# Mutating a minibinder against a Doc family toxin

The target was a type II toxin-antitoxin system death-on-curing (Doc) family toxin from an unclassified Carboxydocella.

Target sequence: MKVLNIEQLLFLHFSIIEATGGSHGLRDLGLLKAAVARPWAGFGEVEFYPEIYDKAAVLTHSIINNHPFIDGNKRTGIAVGVLTLKINNINFKVDQEEMVRFVMQIAQGQVDWPQIAKWFRRHSCISRS

Starting binder: MYEDLKRFVRNPENRDILPAIADVVFEAVPFGGSDDGLSKRKFETVEDRLEFFERVYRKLFQQ

In silico complex, binder last:
């Protein structure tokens, strides 16, 4: 089970700004570190986010709501969640209008991480053979 | 921030993730515009995406 580190997330953000526009920059390194650490949080040997869909969801949620970047937090937040699924051989696909609506709902505080995890699972399939 | 990005590019362990990053950037990030715009980008090859990341790399290391 693979999840992005800070360097990979920073490169993803840089690439998104270059491809789609906006301002480069990290607003708060501490919030970025917290977002990267959150998927592995637990108590003792119990993980709070044991499934890859849960890990992708809390990563997306943290980036979108905590705003570690100057710009592109929504774009990067959804992108990092989808990338997390993809590097674990899970293909996620929705149309652009649904993605934009759902991401805006996350940003407005209307959608929490369990709903994001269900949404990821609903629109995903495992890419084996 | 640029120092972390330079470390990412120089680390050979990150070479395997670059195609996945390209896929996400070009597929998951919303495009403005019509379905025709999306159709015209259906021919994006590995080379087209590598050229994008080559530009990103040059930008990172220009002073």

All structures and binding effects described here were predicted by computation, not measured in a laboratory.

## 1. L60->I

Binder L60, in helix 3, lay against target F14. With L60->I the modelled interface improved greatly, making this mutant the best design so far. I60 reached target F11 as well as F14, and binder Y57 and Y2 joined the same patch. Isoleucine branches nearer the backbone, which probably suited these aromatic rings.

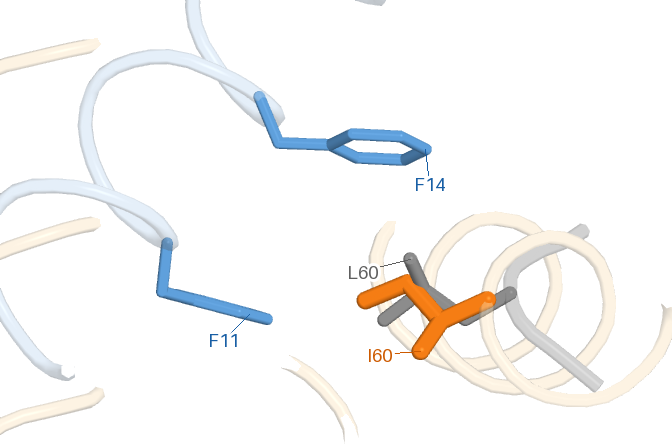
L60->I beside target F11 and F14, with the old side chain gray, the new one orange and target residues blue. Only one of the repeated predictions is pictured each time, with dashes for its possible hydrogen bonds; only those that persist from model to model count as bonds in the text.

## 2. K59->Y

Binder K59 touched target F14 and formed a salt bridge with target E18. The calculation strongly disfavored K59->Y. Tyrosine kept only F14, suggesting that the positive charge mattered, even though binder R55 now paired with E18.

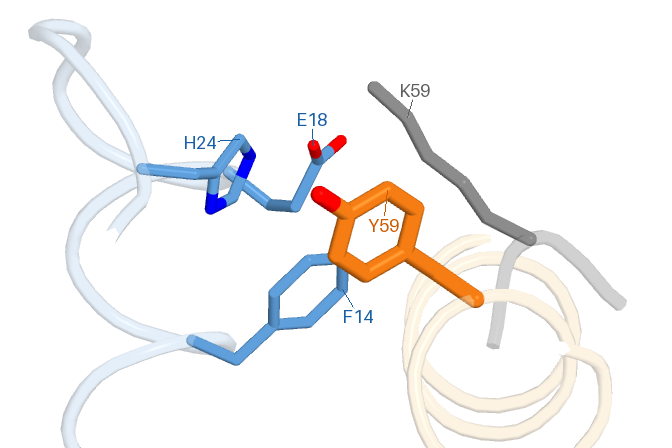
K59->Y with target F14, E18 and H24.

## 3. I60->Y

Binder I60 rested on target F11 and F14. I60->Y was predicted to impair binding severely. Tyrosine touched both rings, but binder M1 and Y2 lost contacts, so its bulk may have displaced the binder's N-terminus.

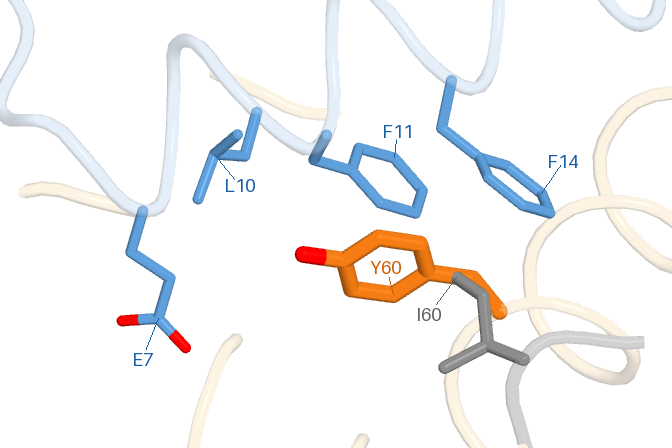
I60->Y with target E7, L10, F11 and F14.

## 4. M1->T, F26->V and P30->Y

Binder M1 touched target L10 and G25, F26 grazed target A19, and P30 sat against target I78, M99 and V100. This mutant was far less likely to bind, by the model. It could not be placed reliably, leaving no contacts to interpret and no way to single out a mutation.

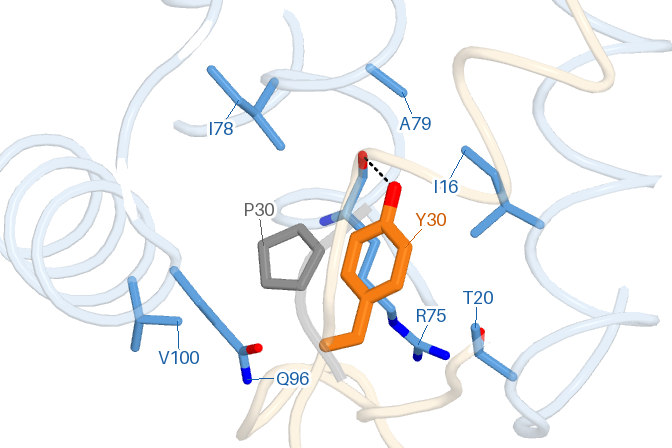
P30->Y amid target residues including R75, I78 and V100.

## 5. K40->R

Binder K40, in a loop, had no consistent partner on the target. K40->R left predicted binding essentially unchanged and was not kept. Arginine preserved the charge and only brushed target Q96.

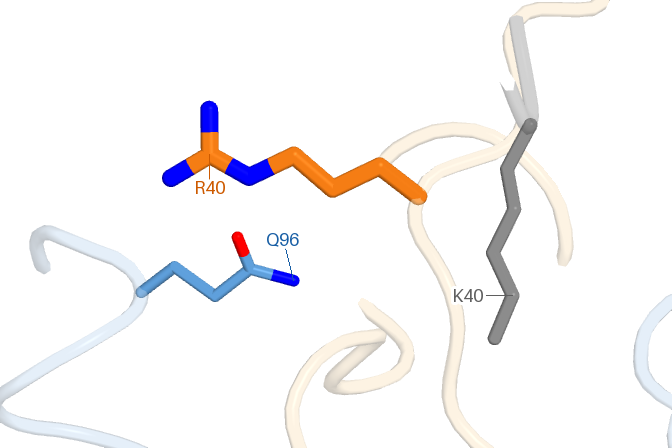
K40->R near target Q96, with the old binder overlaid on the new pose.

## 6. V56->W and I60->L

In binder helix 3, V56 touched target F11, F14 and E18, and I60 shared the two rings. The modelled interface deteriorated sharply. W56 traded F11 for target S15, while L60 reached only F11. Tryptophan may have been too large, but the mutant also undid the earlier gain at position 60.

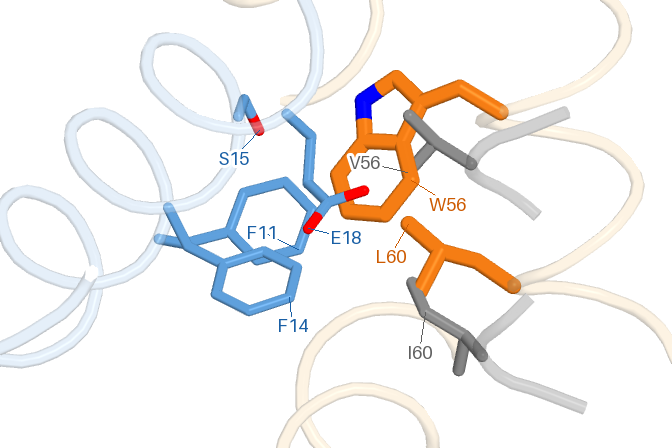
V56->W and I60->L with target F11, F14, S15 and E18, the old binder overlaid on the new pose.

## 7. L5->F and D23->N

Binder L5, in helix 1, nestled among target L10, F11 and F14, while D23, in helix 2, formed a salt bridge with target K86. The pair was heavily disfavored by the calculation. F5 held no lasting contact, and neutral N23 touched K86 without the charge pairing. Either loss could have been responsible.

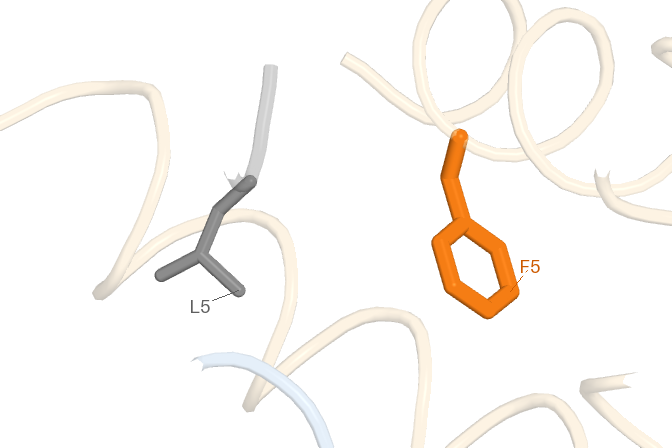
L5->F, with the old binder overlaid on the new pose and no target residue close enough to draw.

## 8. R10->S and F31->W

Binder R10 made no regular target contact, and loop residue F31 touched target T20. The mutant was predicted to improve binding and became the best design so far. Neither new side chain engaged the target consistently. Elsewhere, binder V9 met target F11 and binder R55 paired with target E18, so the benefit may have been indirect.

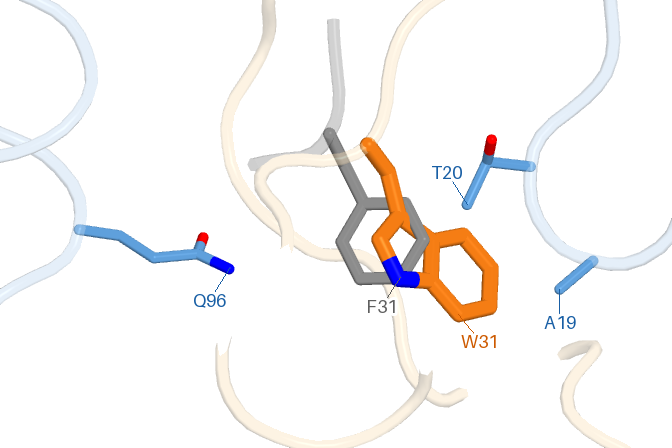
F31->W with target A19, T20 and Q96.

## 9. R7->Y and D36->E

Binder R7 formed a salt bridge with target E7, whereas loop residue D36 had no stable partner. By the model, binding became much less likely. Y7 touched E7 but offered no countercharge, E36 stayed unengaged, and binder V29 lost a backbone hydrogen bond to target Q96. The broken salt bridge was a plausible cause, though not tested alone.

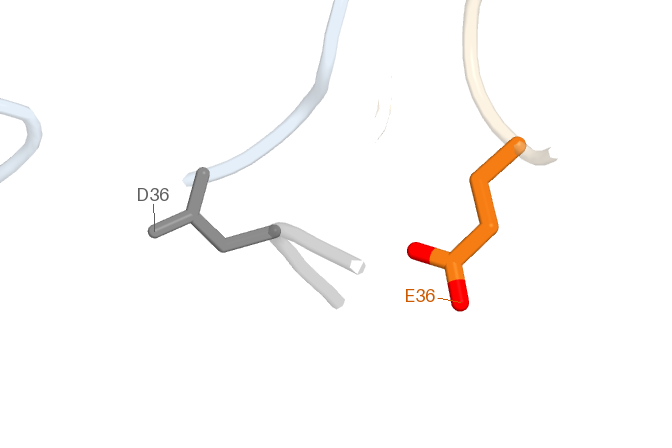
D36->E, with the old binder overlaid on the new pose and no target residue within drawing range.

## 10. F8->I

Binder F8, in helix 1, spanned target E7, Q8 and F11. F8->I made the modelled interface deteriorate markedly. Isoleucine missed Q8, and binder Y57 came away from target F11. The broad, flat ring probably filled this surface better.

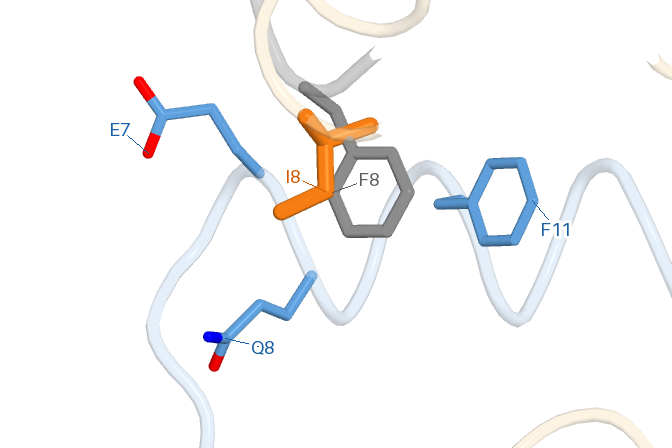
F8->I with target E7, Q8 and F11.

## 11. D4->Y, A28->V and D36->K

Binder D4 touched target L10 and lay near the like charge of target E7. Binder A28 skimmed target V82 and M99, and D36 had no partner. The calculation favored this mutant, which became the best design so far.

Y4 spread over target I6, E7, L10 and L29, V28 settled against V82 and M99, and K36 remained free. Relieved repulsion and fuller hydrophobic packing may both have helped, but their shares could not be separated.

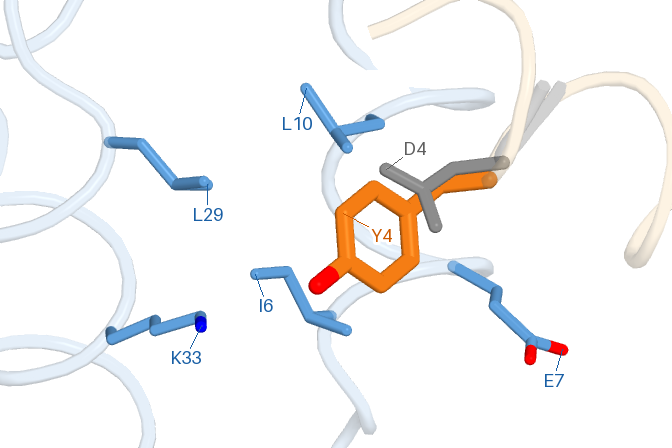
D4->Y with target I6, E7, L10, L29 and K33.

## 12. V24->I and K59->E

Binder V24 sat against target A79, V82 and L83, while K59 touched target F14 and paired with E18. Predicted binding was badly impaired. I24 kept the same neighbours, but E59 retained only F14. As with tyrosine here, the salt bridge vanished, making the charge reversal the likelier cause.

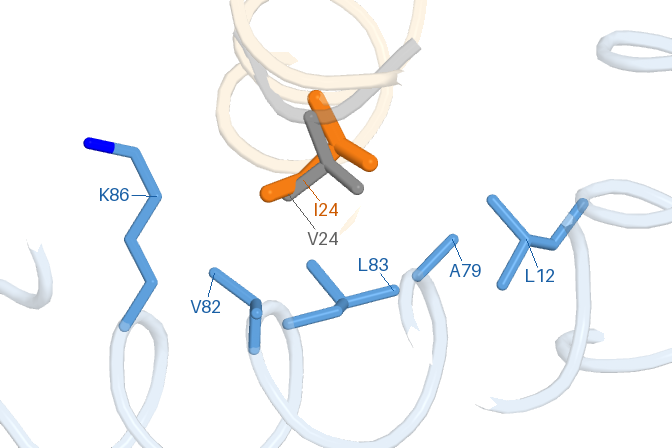
V24->I with target L12, A79, V82, L83 and K86.

## 13. G33->L and S39->V

Neither binder loop residue, G33 or S39, had a persistent target contact. The calculation rated the mutant about level with the best design so far, which stayed in place. V39 remained free, and L33 reached target R75, V100, V103 and M104. Binder W31 gave up R75, so the loop may simply have exchanged contacts.

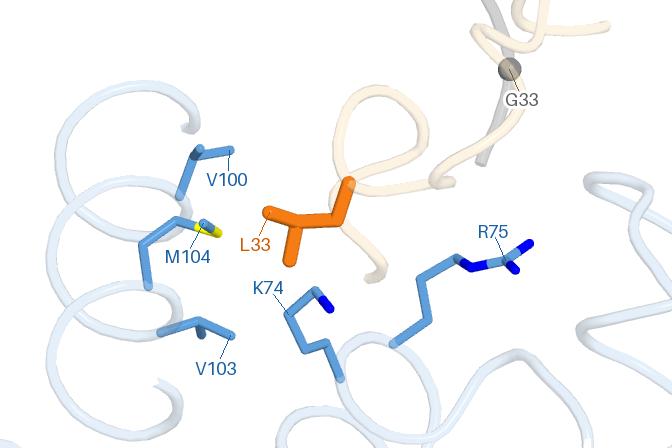
G33->L with target K74, R75, V100, V103 and M104, the old binder overlaid on the new pose.

## 14. I21->L and D23->Y

In binder helix 2, I21 touched target F11 and L83, and D23 paired with target K86. The model judged this mutant less likely to bind. L21 kept its partners and added target L12, but Y23 only grazed K86 and F92. The missing salt bridge was again a suspect, though again accompanied by another mutation.

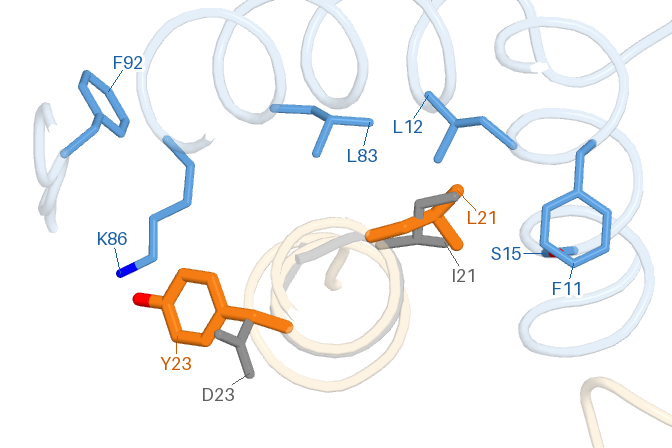
I21->L and D23->Y among target residues including F11, L83, K86 and F92.

## 15. F8->I, I17->F and K42->R

Binder F8 covered target E7, Q8 and F11, I17 touched target Q8 and I87, and K42 was unengaged. Together the mutations were strongly disfavored by the calculation. F17 added target L4 and R42 stayed free, but I8 held only E7. Given its earlier result, F8->I could have sufficed to cause the decline.

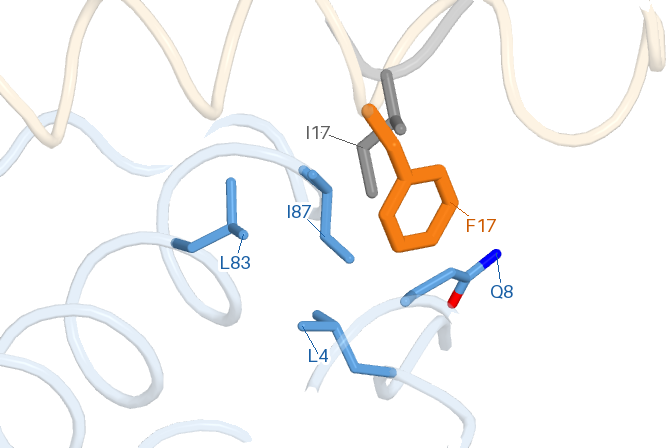
I17->F with target L4, Q8, L83 and I87.

## 16. V9->A and F52->N

Binder V9 touched target F11, and F52, in helix 3, lay across target S15, E18 and A19. The modelled interface deteriorated steeply. A9 lost its contact, N52 scarcely reached A19, and the binder shifted position. Shrinking both hydrophobic side chains probably removed support for the original pose.

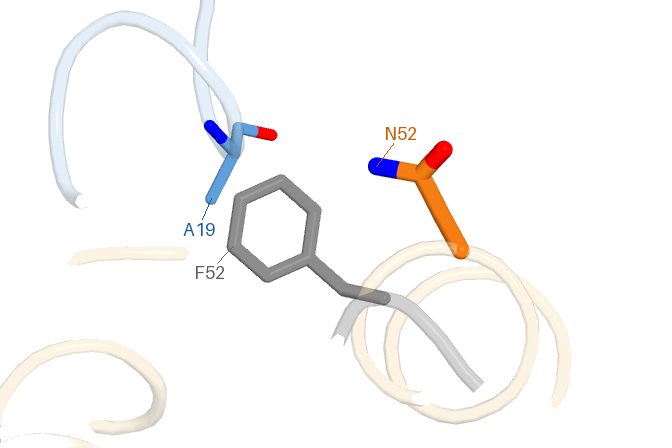
F52->N near target A19, with the old binder overlaid on the new pose.

## 17. F8->I

This mutation was tried alone again, now in the binder carrying Y4, V28 and K36, where F8 still spanned target E7, Q8 and F11. It was predicted to impair binding greatly. I8 once more missed Q8, and binder M1 lost its contacts, reinforcing the inference that the ring mattered.

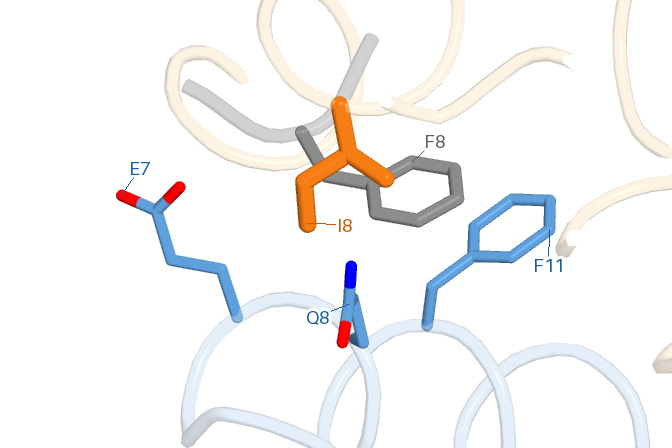
F8->I beside target E7, Q8 and F11.

## 18. V29->E and G32->S

Binder V29, at the end of helix 2, touched target I16 and R75, while loop residue G32 brushed target T20. The modelled interface improved, and both mutations were kept. E29 lay against target A19 without forming a salt bridge. S32 and binder E27 gained hydrogen bonds involving backbone, to target R75 and Q96 respectively. A reseated loop may have outweighed contacts lost by binder V28 and P30.

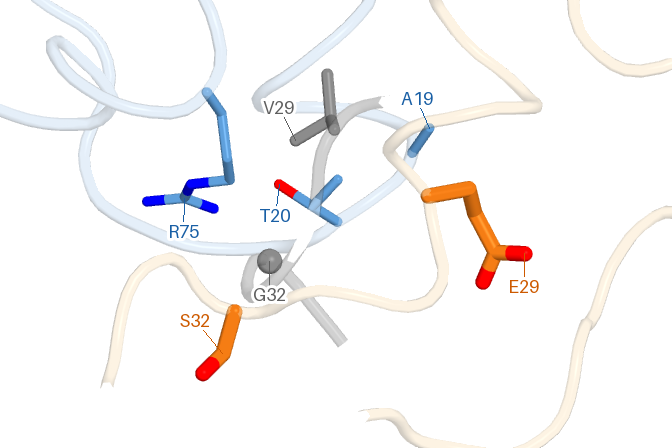
V29->E and G32->S with target A19, T20 and R75, the old binder overlaid on the new pose.

## The best design overall

Mutant 18 was the best, and far more likely to bind than the starting design, by the model. It carried D4->Y, R10->S, A28->V, V29->E, F31->W, G32->S, D36->K and L60->I.

Final binder: MYEYLKRFVSNPENRDILPAIADVVFEVEPWSGSDKGLSKRKFETVEDRLEFFERVYRKIFQQ

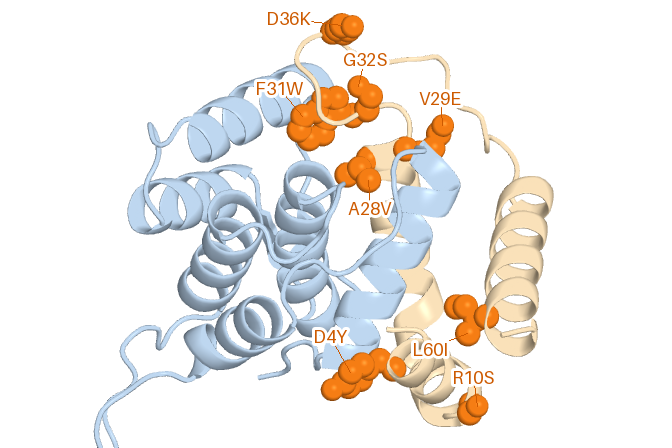
The final complex, with the target pale blue, the binder pale orange and side chains differing from the start as orange spheres.

## What the target wants from a binder

The predictions favored close hydrophobic packing around target L10, F11 and F14. The clearest preferences were isoleucine over leucine or tyrosine at binder position 60, and phenylalanine over isoleucine at 8. Tests that combined mutations also supported binder L5, V9, F52 and V56, and tyrosine rather than an acid at 4, beside target E7.

Binder I21, V24 and V28 covered a further hydrophobic stretch, including target A79, L83 and M99. In the final model, binder W31 lay against target V100, V103 and M104, although extra loop contacts alone had not guaranteed a gain.

The calculation also favored complementary charges: lysine at binder 59 for target E18 and, less certainly, aspartate at 23 for target K86 and arginine at 7 for target E7. The changes to avoid, by these predictions, were removing those charges, shrinking the hydrophobic anchors, and adding bulky rings at binder 60 or, possibly, 5 and 56.